The target is an Imm8 family immunity protein from the Sinorhizobium/Ensifer group.

Target sequence: MKASYHGYRILDHDKQGAGWQPDDPEDFEFSIDFYAGSGCGADAFAAEVCSPRRFLKKHATSLCSPQGVLIMPSFDLVALNNFLRELCEGTEAQTWDALALKLNATGRWEFAHRT

Starting minibinder sequence: NDEDKEKLIELLLEMYDDIRDIMKEAKDDKNSGNPNFDEKKYKERLRDKMKKYMKKAKDDKEKESIKQFLKIILEQFAIQYGLDPDEFIKFVMQ

In silico complex, binder last:
């Protein structure tokens, strides 16, 4: 089975307005949920989207985990949406749980603790 | 210092572009129906690029930053092009 893509949402309260853009399109970070499912519903997968400059700022001050991080060299929400769609629709497994565990590398699956 | 940080940012951007371009070239070659398509050729080009990037690190802190950045973007591109991320990263970063 393949996942169906159900869109994404920016989680940061101050970044949800229509037409929001970072002050610097090459120095940004924002949190998202993206939604993927295999039927009538969808599960949430949490990811952090950041530019290379912001990645270096984080690495200098704290531990950097590769799980749930997406690198985008320049701010482009159309490119982000296209990537998430390709990720979900290109991911294949025998069961939803196996499929969701594959997506869990890119976005932290909301039910990962139950498996 | 600021000059070192800007050089590292430029390196990370170069790394992103190089990997994107090689992966796109490989996909286009495969999709053209080339009977001589050789996936390993592209993986070896990526591995050679990784070695070059690692040599540009001025110290172990920069090496670790470059490694972590590479793991993230190699995973992104592997998923985008239908490859197993763990196997791909292991081969390329060897």
């Amino acid at each position: 089975m393949k996942a169906s893509y159900h869109g994404y949402r920016i989680l940061d309260h101050d970044k949800q307005g229509a037409g929001w853009q970072p002050d610097d399109p090459e120095d940004f970070e924002f949190s998202i949920d993206f939604y993927a499912g295999s039927g009538c519903g969808a599960d949430a997968f949490a990811a952090e989207v950041c530019s290379p400059r912001r990645f270096l700022k984080k690495h200098a001050t704290s531990l950097c985990s590769p799980q749930g991080v997406l690198i985008m060299p320049s701010f482009d929400l159309v490119a982000l949406n296209n990537f998430l769609r390709e990720l979900c629709e290109g991911t294949e497994a025998q069961t939803w749980d196996a499929l969701a565990l594959k997506l869990n590398a890119t976005g932290r699956w909301e039910f990962a603790h139950r498996t | 210092n600021d000059e070192d940080k800007e050089k590292l940012i430029e390196l990370l951007l170069e790394m992103y572009d190089d990997i994107r371009d090689i992966m796109k070239e490989a996909k286009d070659d495969k999709n053209s129906g080339n009977p001589n398509f050789d996936e390993k050729k592209y993986k070896e080009r990526l591995r050679d690029k990784m070695k070059k990037y690692m040599k540009k690190a001025k110290d172990d802190k920069e090496k670790e930053s470059i490694k972590q950045f590479l793991k993230i973007i190699l995973e992104q591109f592997a998923i985008q092009y239908g490859l197993d991320p763990d196997e791909f990263i292991k081969f390329v970063m060897q």

All structures and effects described here are model predictions, and none has been tested experimentally.

## Variant 1: Q76W

Binder Q76, in helix 3, lies against target L70, I71 and F83 and hydrogen-bonds to the I71 backbone. The binder bearing Q76W is predicted to engage the target less tightly than the parent sequence (the best design so far) does.

The binder adopts a different pose, with W76 against target P52, F55, L56 and I71. Tryptophan probably cannot fit the glutamine's site or reproduce its hydrogen bond. Q76 stays.

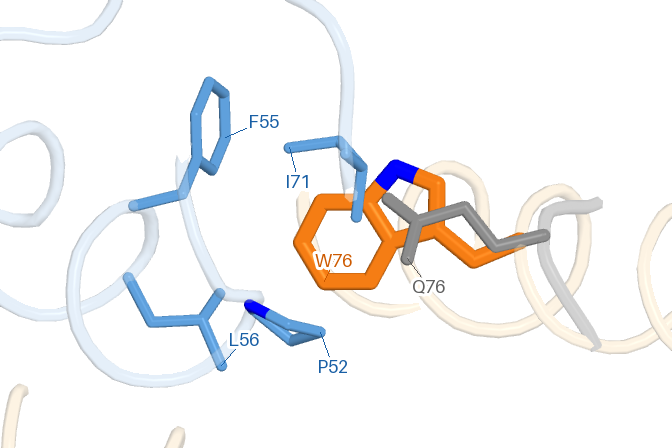
Q76W near target P52, F55, L56 and I71, with the old binder laid onto the new pose (old side chain gray, new one orange, target residues blue). Only one of the repeated predictions is pictured each time, with dashes for its possible hydrogen bonds; the text follows the consensus of the predictions, so the two can differ.

## Variant 2: Q68E

Binder Q68, in helix 3, rests on target H59. For variant Q68E, predicted affinity is similar to that of the parent sequence.

E68 touches target L63 instead. Neither the added charge nor the change of partner seems to matter much, and the substitution is not kept.

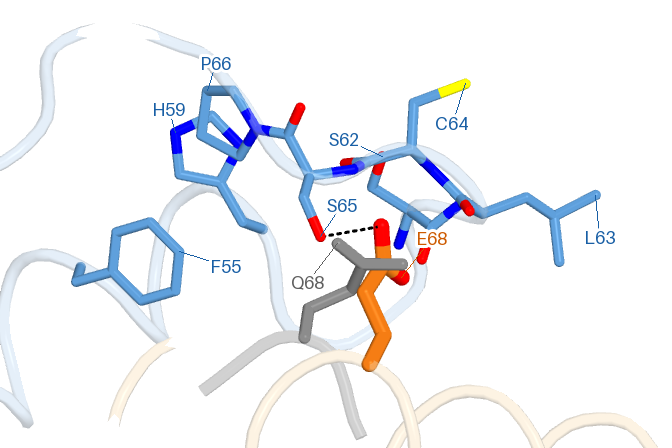
Q68E with target F55, H59, L63 and P66.

## Variant 3: K5Q and S65Y

Binder K5, in helix 1, grazes target L56, while binder S65, in helix 3, touches and hydrogen-bonds to target H59. Predicted affinity for the K5Q/S65Y variant goes down.

Q5 remains peripheral. Y65 meets target H59 and A60 and hydrogen-bonds to the backbone from H59 to S62, but binder L12 loses contact with target L56. The new polar bonds may not repay the lost hydrophobic packing, though neither substitution can be singled out. Both are dropped.

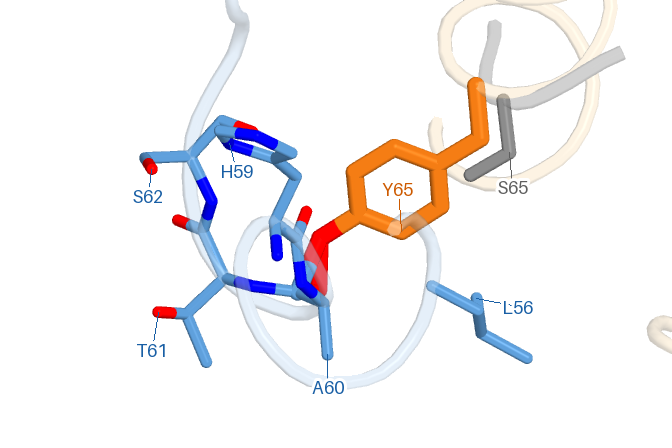
S65Y with target L56, H59, A60, T61 and S62.

## Variant 4: L8Y and Q80R

Binder L8, in helix 1, covers target L56, and binder Q80, in helix 3, hydrogen-bonds to target E86. After L8Y and Q80R, the binder is predicted to bind much more loosely.

Y8 finds no stable partner, and R80 only brushes target E86 despite their opposite charges. The pose shifts: binder E10 gains a salt bridge to target R53, but binder Y16 leaves target I71 and binder S65 loses its bond to target H59. Either substitution could cause this displacement, and neither is retained.

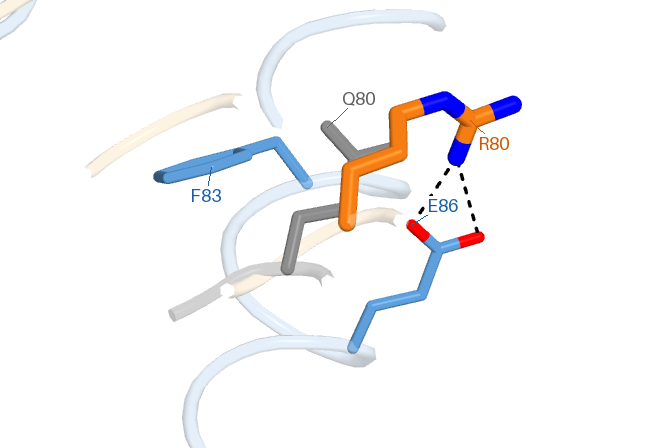
Q80R with target F83 and E86.

## Variant 5: K5I and K7A

Both lysines lie in binder helix 1, where K5 skims target L56 and K7 has no lasting target contact. By the model's reckoning, the K5I/K7A variant is a stronger binder than the parent sequence.

The contacts do not explain this: I5 still only skims target L56, A7 stays off the target, and binder S65 loses its hydrogen bond to target H59. Removing positive charge near target R53 might help, as might alanine's preference for helices. The pair is carried forward in the new parent sequence.

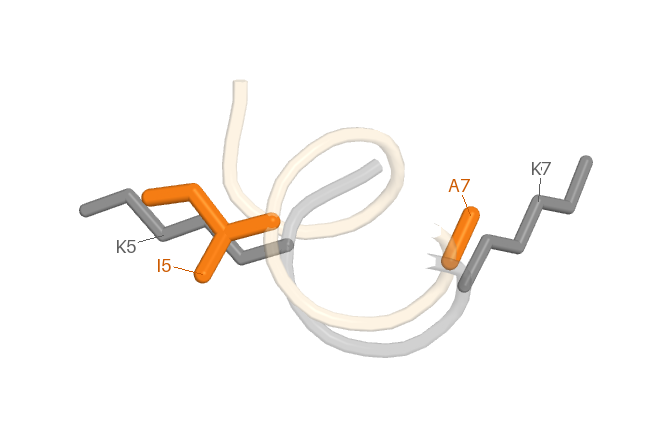
K5I and K7A, with no target residue close enough to be drawn.

## Variant 6: Q68V

Binder Q68 now makes only glancing contact with target F55, H59, C64 and P66. The binder bearing Q68V is predicted to engage the target about as tightly as the parent sequence does.

V68 settles against target F55, while binder E64 reaches target H59 and binder S65 regains its hydrogen bond there. As with Q68E, rearranging this edge of the interface appears to make little difference. Q68 stays.

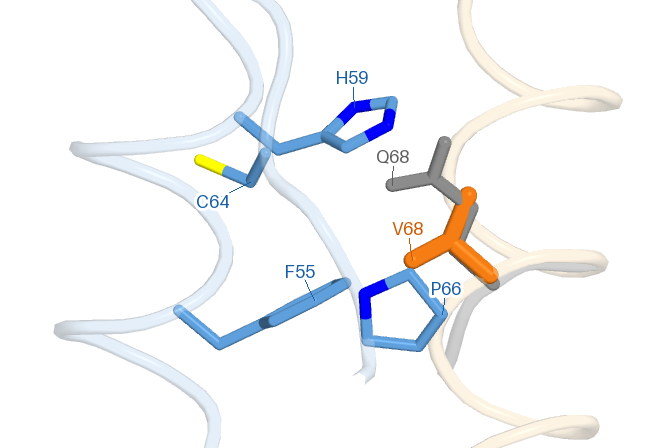
Q68V with target F55, H59, C64 and P66.

## Variant 7: L12Y and Q76F

Binder L12, in helix 1, sits against target P52 and L56. Binder Q76 contacts target L70 and F83 and bonds to the I71 backbone. For variant L12Y/Q76F, predicted affinity is far lower than that of the parent sequence.

The model cannot place this binder reliably, so its contacts are unknown. Both substitutions put rings into closely packed sites, and Q76F also removes a hydrogen-bonding group, so either could be responsible. Both are discarded.

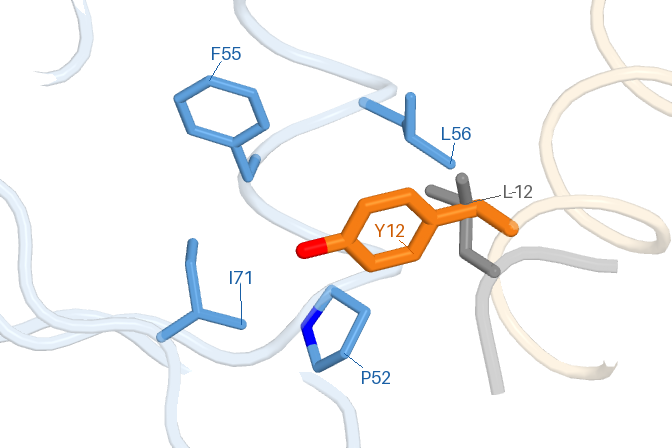
L12Y with target P52, F55, L56 and I71.

## Variant 8: L13S and Q68R

Binder L13, in helix 1, lies across target P52 and P73, while binder Q68 lightly touches target F55, H59, C64 and P66. Predicted affinity for the L13S/Q68R variant falls.

S13 only grazes target P52. R68 contacts target A60 and hydrogen-bonds to the backbone of H59 and C64. Since position 68 tolerates glutamate and valine, losing the leucine's cover over the prolines is the likelier cause, although arginine is not tested alone. The parent sequence is unchanged.

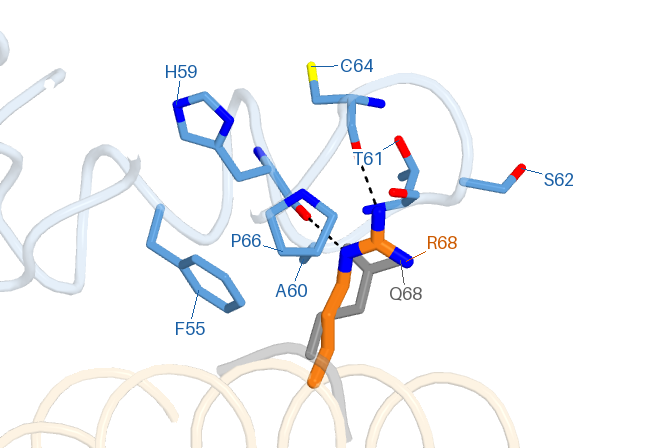
Q68R with target F55, H59, A60 and C64.

## Variant 9: I9P and Y16F

In binder helix 1, I9 leans on target R53 and L56, and Y16 on target I71 and P73. After I9P and Y16F, the binder likely binds far more loosely, according to the model.

P9 retains only target L56, and F16 only target P73. Proline lacks the backbone NH that a helix needs and may distort helix 1, but the loss of the tyrosine hydroxyl could also contribute. Neither substitution is kept.

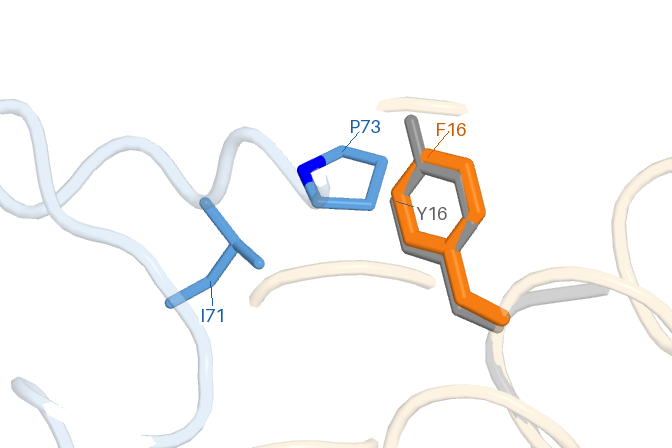
Y16F with target I71 and P73.

## Variant 10: F69Y and I79V

In binder helix 3, F69 nestles among target P52, F55 and I71, and I79 touches target L87. By the model's reckoning, the F69Y/I79V variant is about as good a binder as the parent sequence.

Both new residues keep the same partners, and binder S65 picks up target A60. Preserving the ring at 69 and a branched hydrophobic side chain at 79 probably preserves the fit. The pair is not adopted.

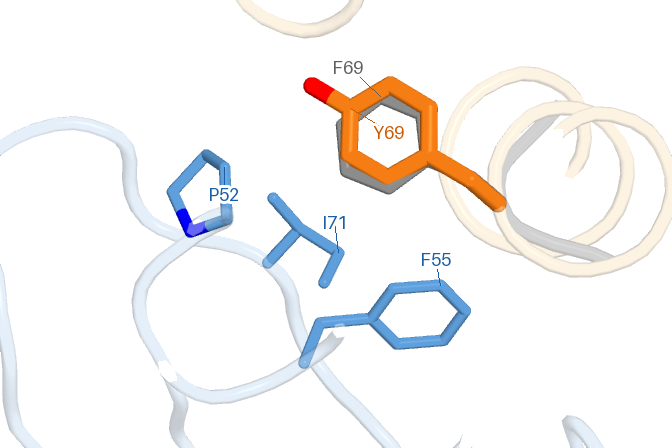
F69Y with target P52, F55 and I71.

## Variant 11: I72M

Binder I72, in helix 3, fits among target F55, P66, V69 and I71. The binder bearing I72M is predicted to engage the target less tightly than the parent sequence does.

M72 loses target V69, and nearby binder Q76 loses target L70. Both side chains are hydrophobic, so shape is the likely issue: compact, branched isoleucine seems to fill this site better than flexible methionine. I72 stays.

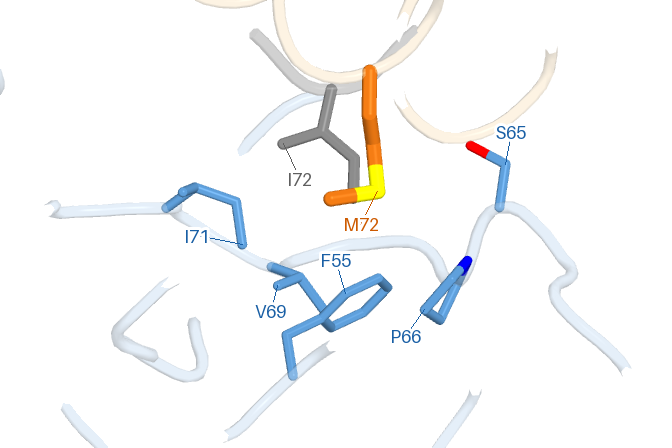
I72M with target F55, P66, V69 and I71.

## Variant 12: Q80M

In the current parent sequence, binder Q80 makes only faint contact with target E86. For variant Q80M, predicted affinity is higher than that of the parent sequence.

M80 lies along target F83, E86 and L87, and binder F77 now reaches target F83 too. The surface around the glutamate is largely hydrophobic, so methionine probably buries area that glutamine leaves underused. Q80M joins the parent sequence.

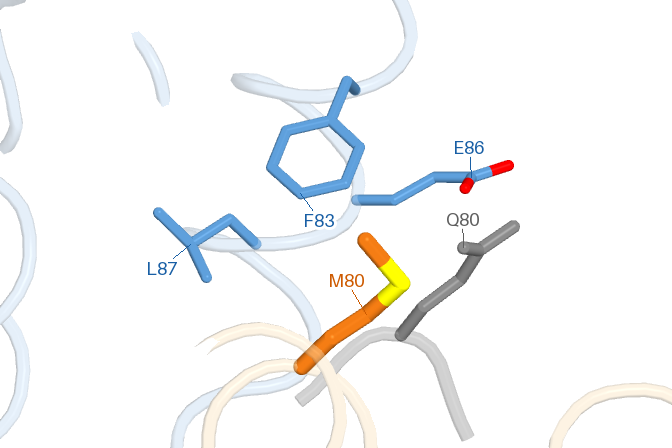
Q80M with target F83, E86 and L87.

## Variant 13: E6Q

Binder E6, in helix 1, forms a salt bridge with target R53. Predicted affinity for the E6Q variant stays about the same.

Q6 hydrogen-bonds to the same arginine, and binder K61 gains contact with target A60. A neutral polar partner appears sufficient here, perhaps because water weakens an exposed charge pair. E6 is retained.

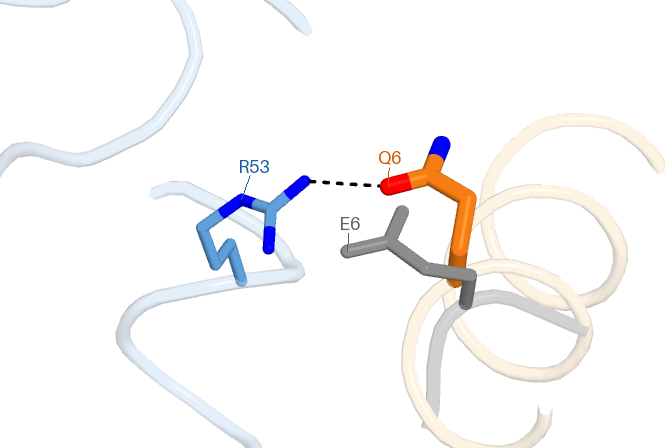
E6Q with target R53.

## Variant 14: F69L

The ring of binder F69 contacts target P52, F55 and I71. After F69L, the binder is expected to bind more loosely.

L69 touches the same residues, but probably fills the space between them less completely and cannot make aromatic contacts with target F55. This agrees with the tolerance of tyrosine in variant 10. F69 stays.

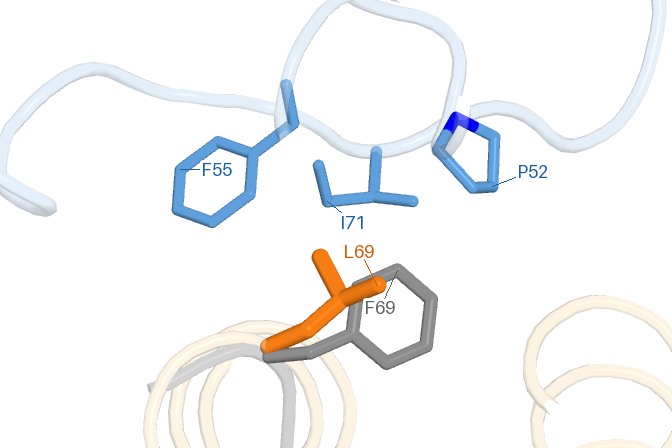
F69L with target P52, F55 and I71.

## Variant 15: Q76L

Binder Q76 still lies against target L70 and F83, hydrogen-bonded to the I71 backbone. By the model's reckoning, the Q76L variant is a much weaker binder than the parent sequence.

No dependable pose emerges. Leucine is close to glutamine in size, so bulk alone is an unlikely explanation. More probably, the exposed backbone of this target strand needs a polar partner when buried. The substitution is rejected.

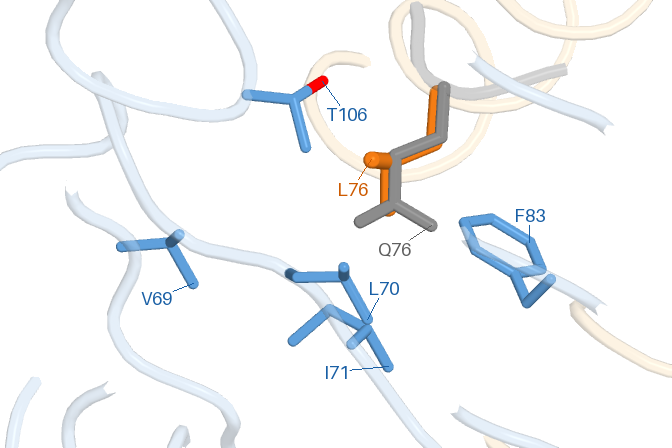
Q76L near target L70, I71 and F83, with the variant laid onto the parent's pose.

## Variant 16: Q76F

Q76F, now made alone, replaces the same binder glutamine beside target L70, I71 and F83. The binder bearing it is predicted to engage the target far less tightly than the parent sequence does.

Its placement is again uncertain. Tryptophan, leucine and phenylalanine all lack glutamine's amide, which points to the backbone hydrogen bond as an anchor. Q76F may also suffice to explain variant 7, leaving the effect of L12Y unknown. Q76 stays.

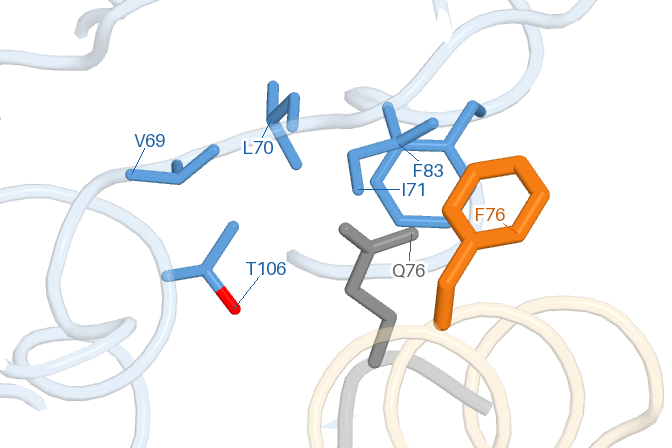
Q76F with target V69, L70, I71, F83 and T106.

## Variant 17: K40E and F69L

Binder K40, in helix 2, has no persistent target contact, while binder F69 meets target P52, F55 and I71. For variant K40E/F69L, predicted affinity is far lower than that of the parent sequence.

E40 stays off the target, and L69 keeps only target F55. The drop exceeds that for F69L alone, suggesting that the charge reversal adds an indirect cost, though the contacts do not show how. Neither substitution is kept.

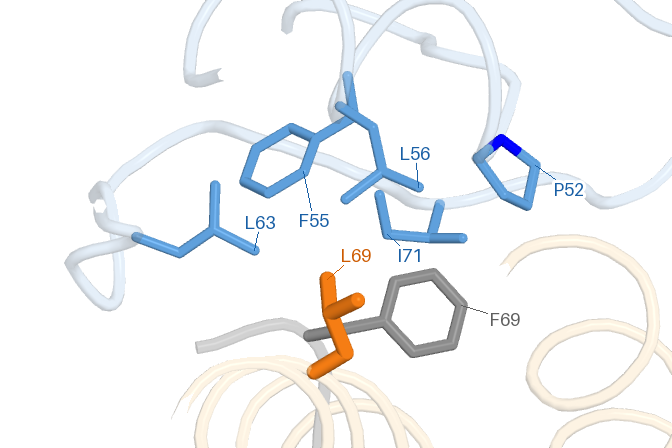
F69L with target P52, F55, L56, L63 and I71.

## The final design and what the target wants

The best design is variant 12, which carries K5I, K7A and Q80M. It is predicted to bind far more tightly than the starting design, through a confidently modelled interface.

Final sequence: NDEDIEALIELLLEMYDDIRDIMKEAKDDKNSGNPNFDEKKYKERLRDKMKKYMKKAKDDKEKESIKQFLKIILEQFAIMYGLDPDEFIKFVMQ

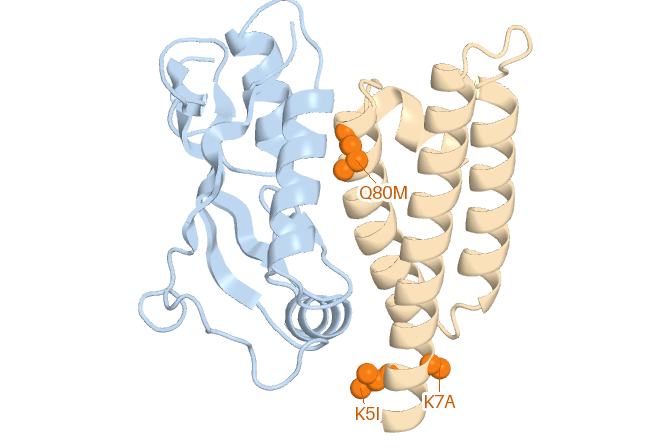
The final complex, with the target pale blue, the binder pale orange and side chains that differ from the start as orange spheres.

The predictions favor a close-fitting hydrophobic surface on binder helices 1 and 3, built around a polar anchor: glutamine at 76, bonded to the backbone of target I71. Nearby, they favor an aromatic ring at binder position 69 against target P52, F55 and I71, isoleucine at 72, and methionine at 80 over target F83 and L87, beside a branched hydrophobic residue at 79.

In binder helix 1, L8, I9, L12, L13 and Y16 cover target P52, L56, I71 and P73. They seem worth keeping, although each is changed only in combination. Binder position 6 accepts glutamate or glutamine opposite target R53, position 68 is permissive, and I5 with A7 is favored over the original lysines.

The predictions argue against hydrophobic replacements for binder Q76, leucine at 69, methionine at 72 and, less certainly, proline within helix 1. They also give little reason to pursue extra hydrogen bonds around target H59, especially at the expense of hydrophobic packing.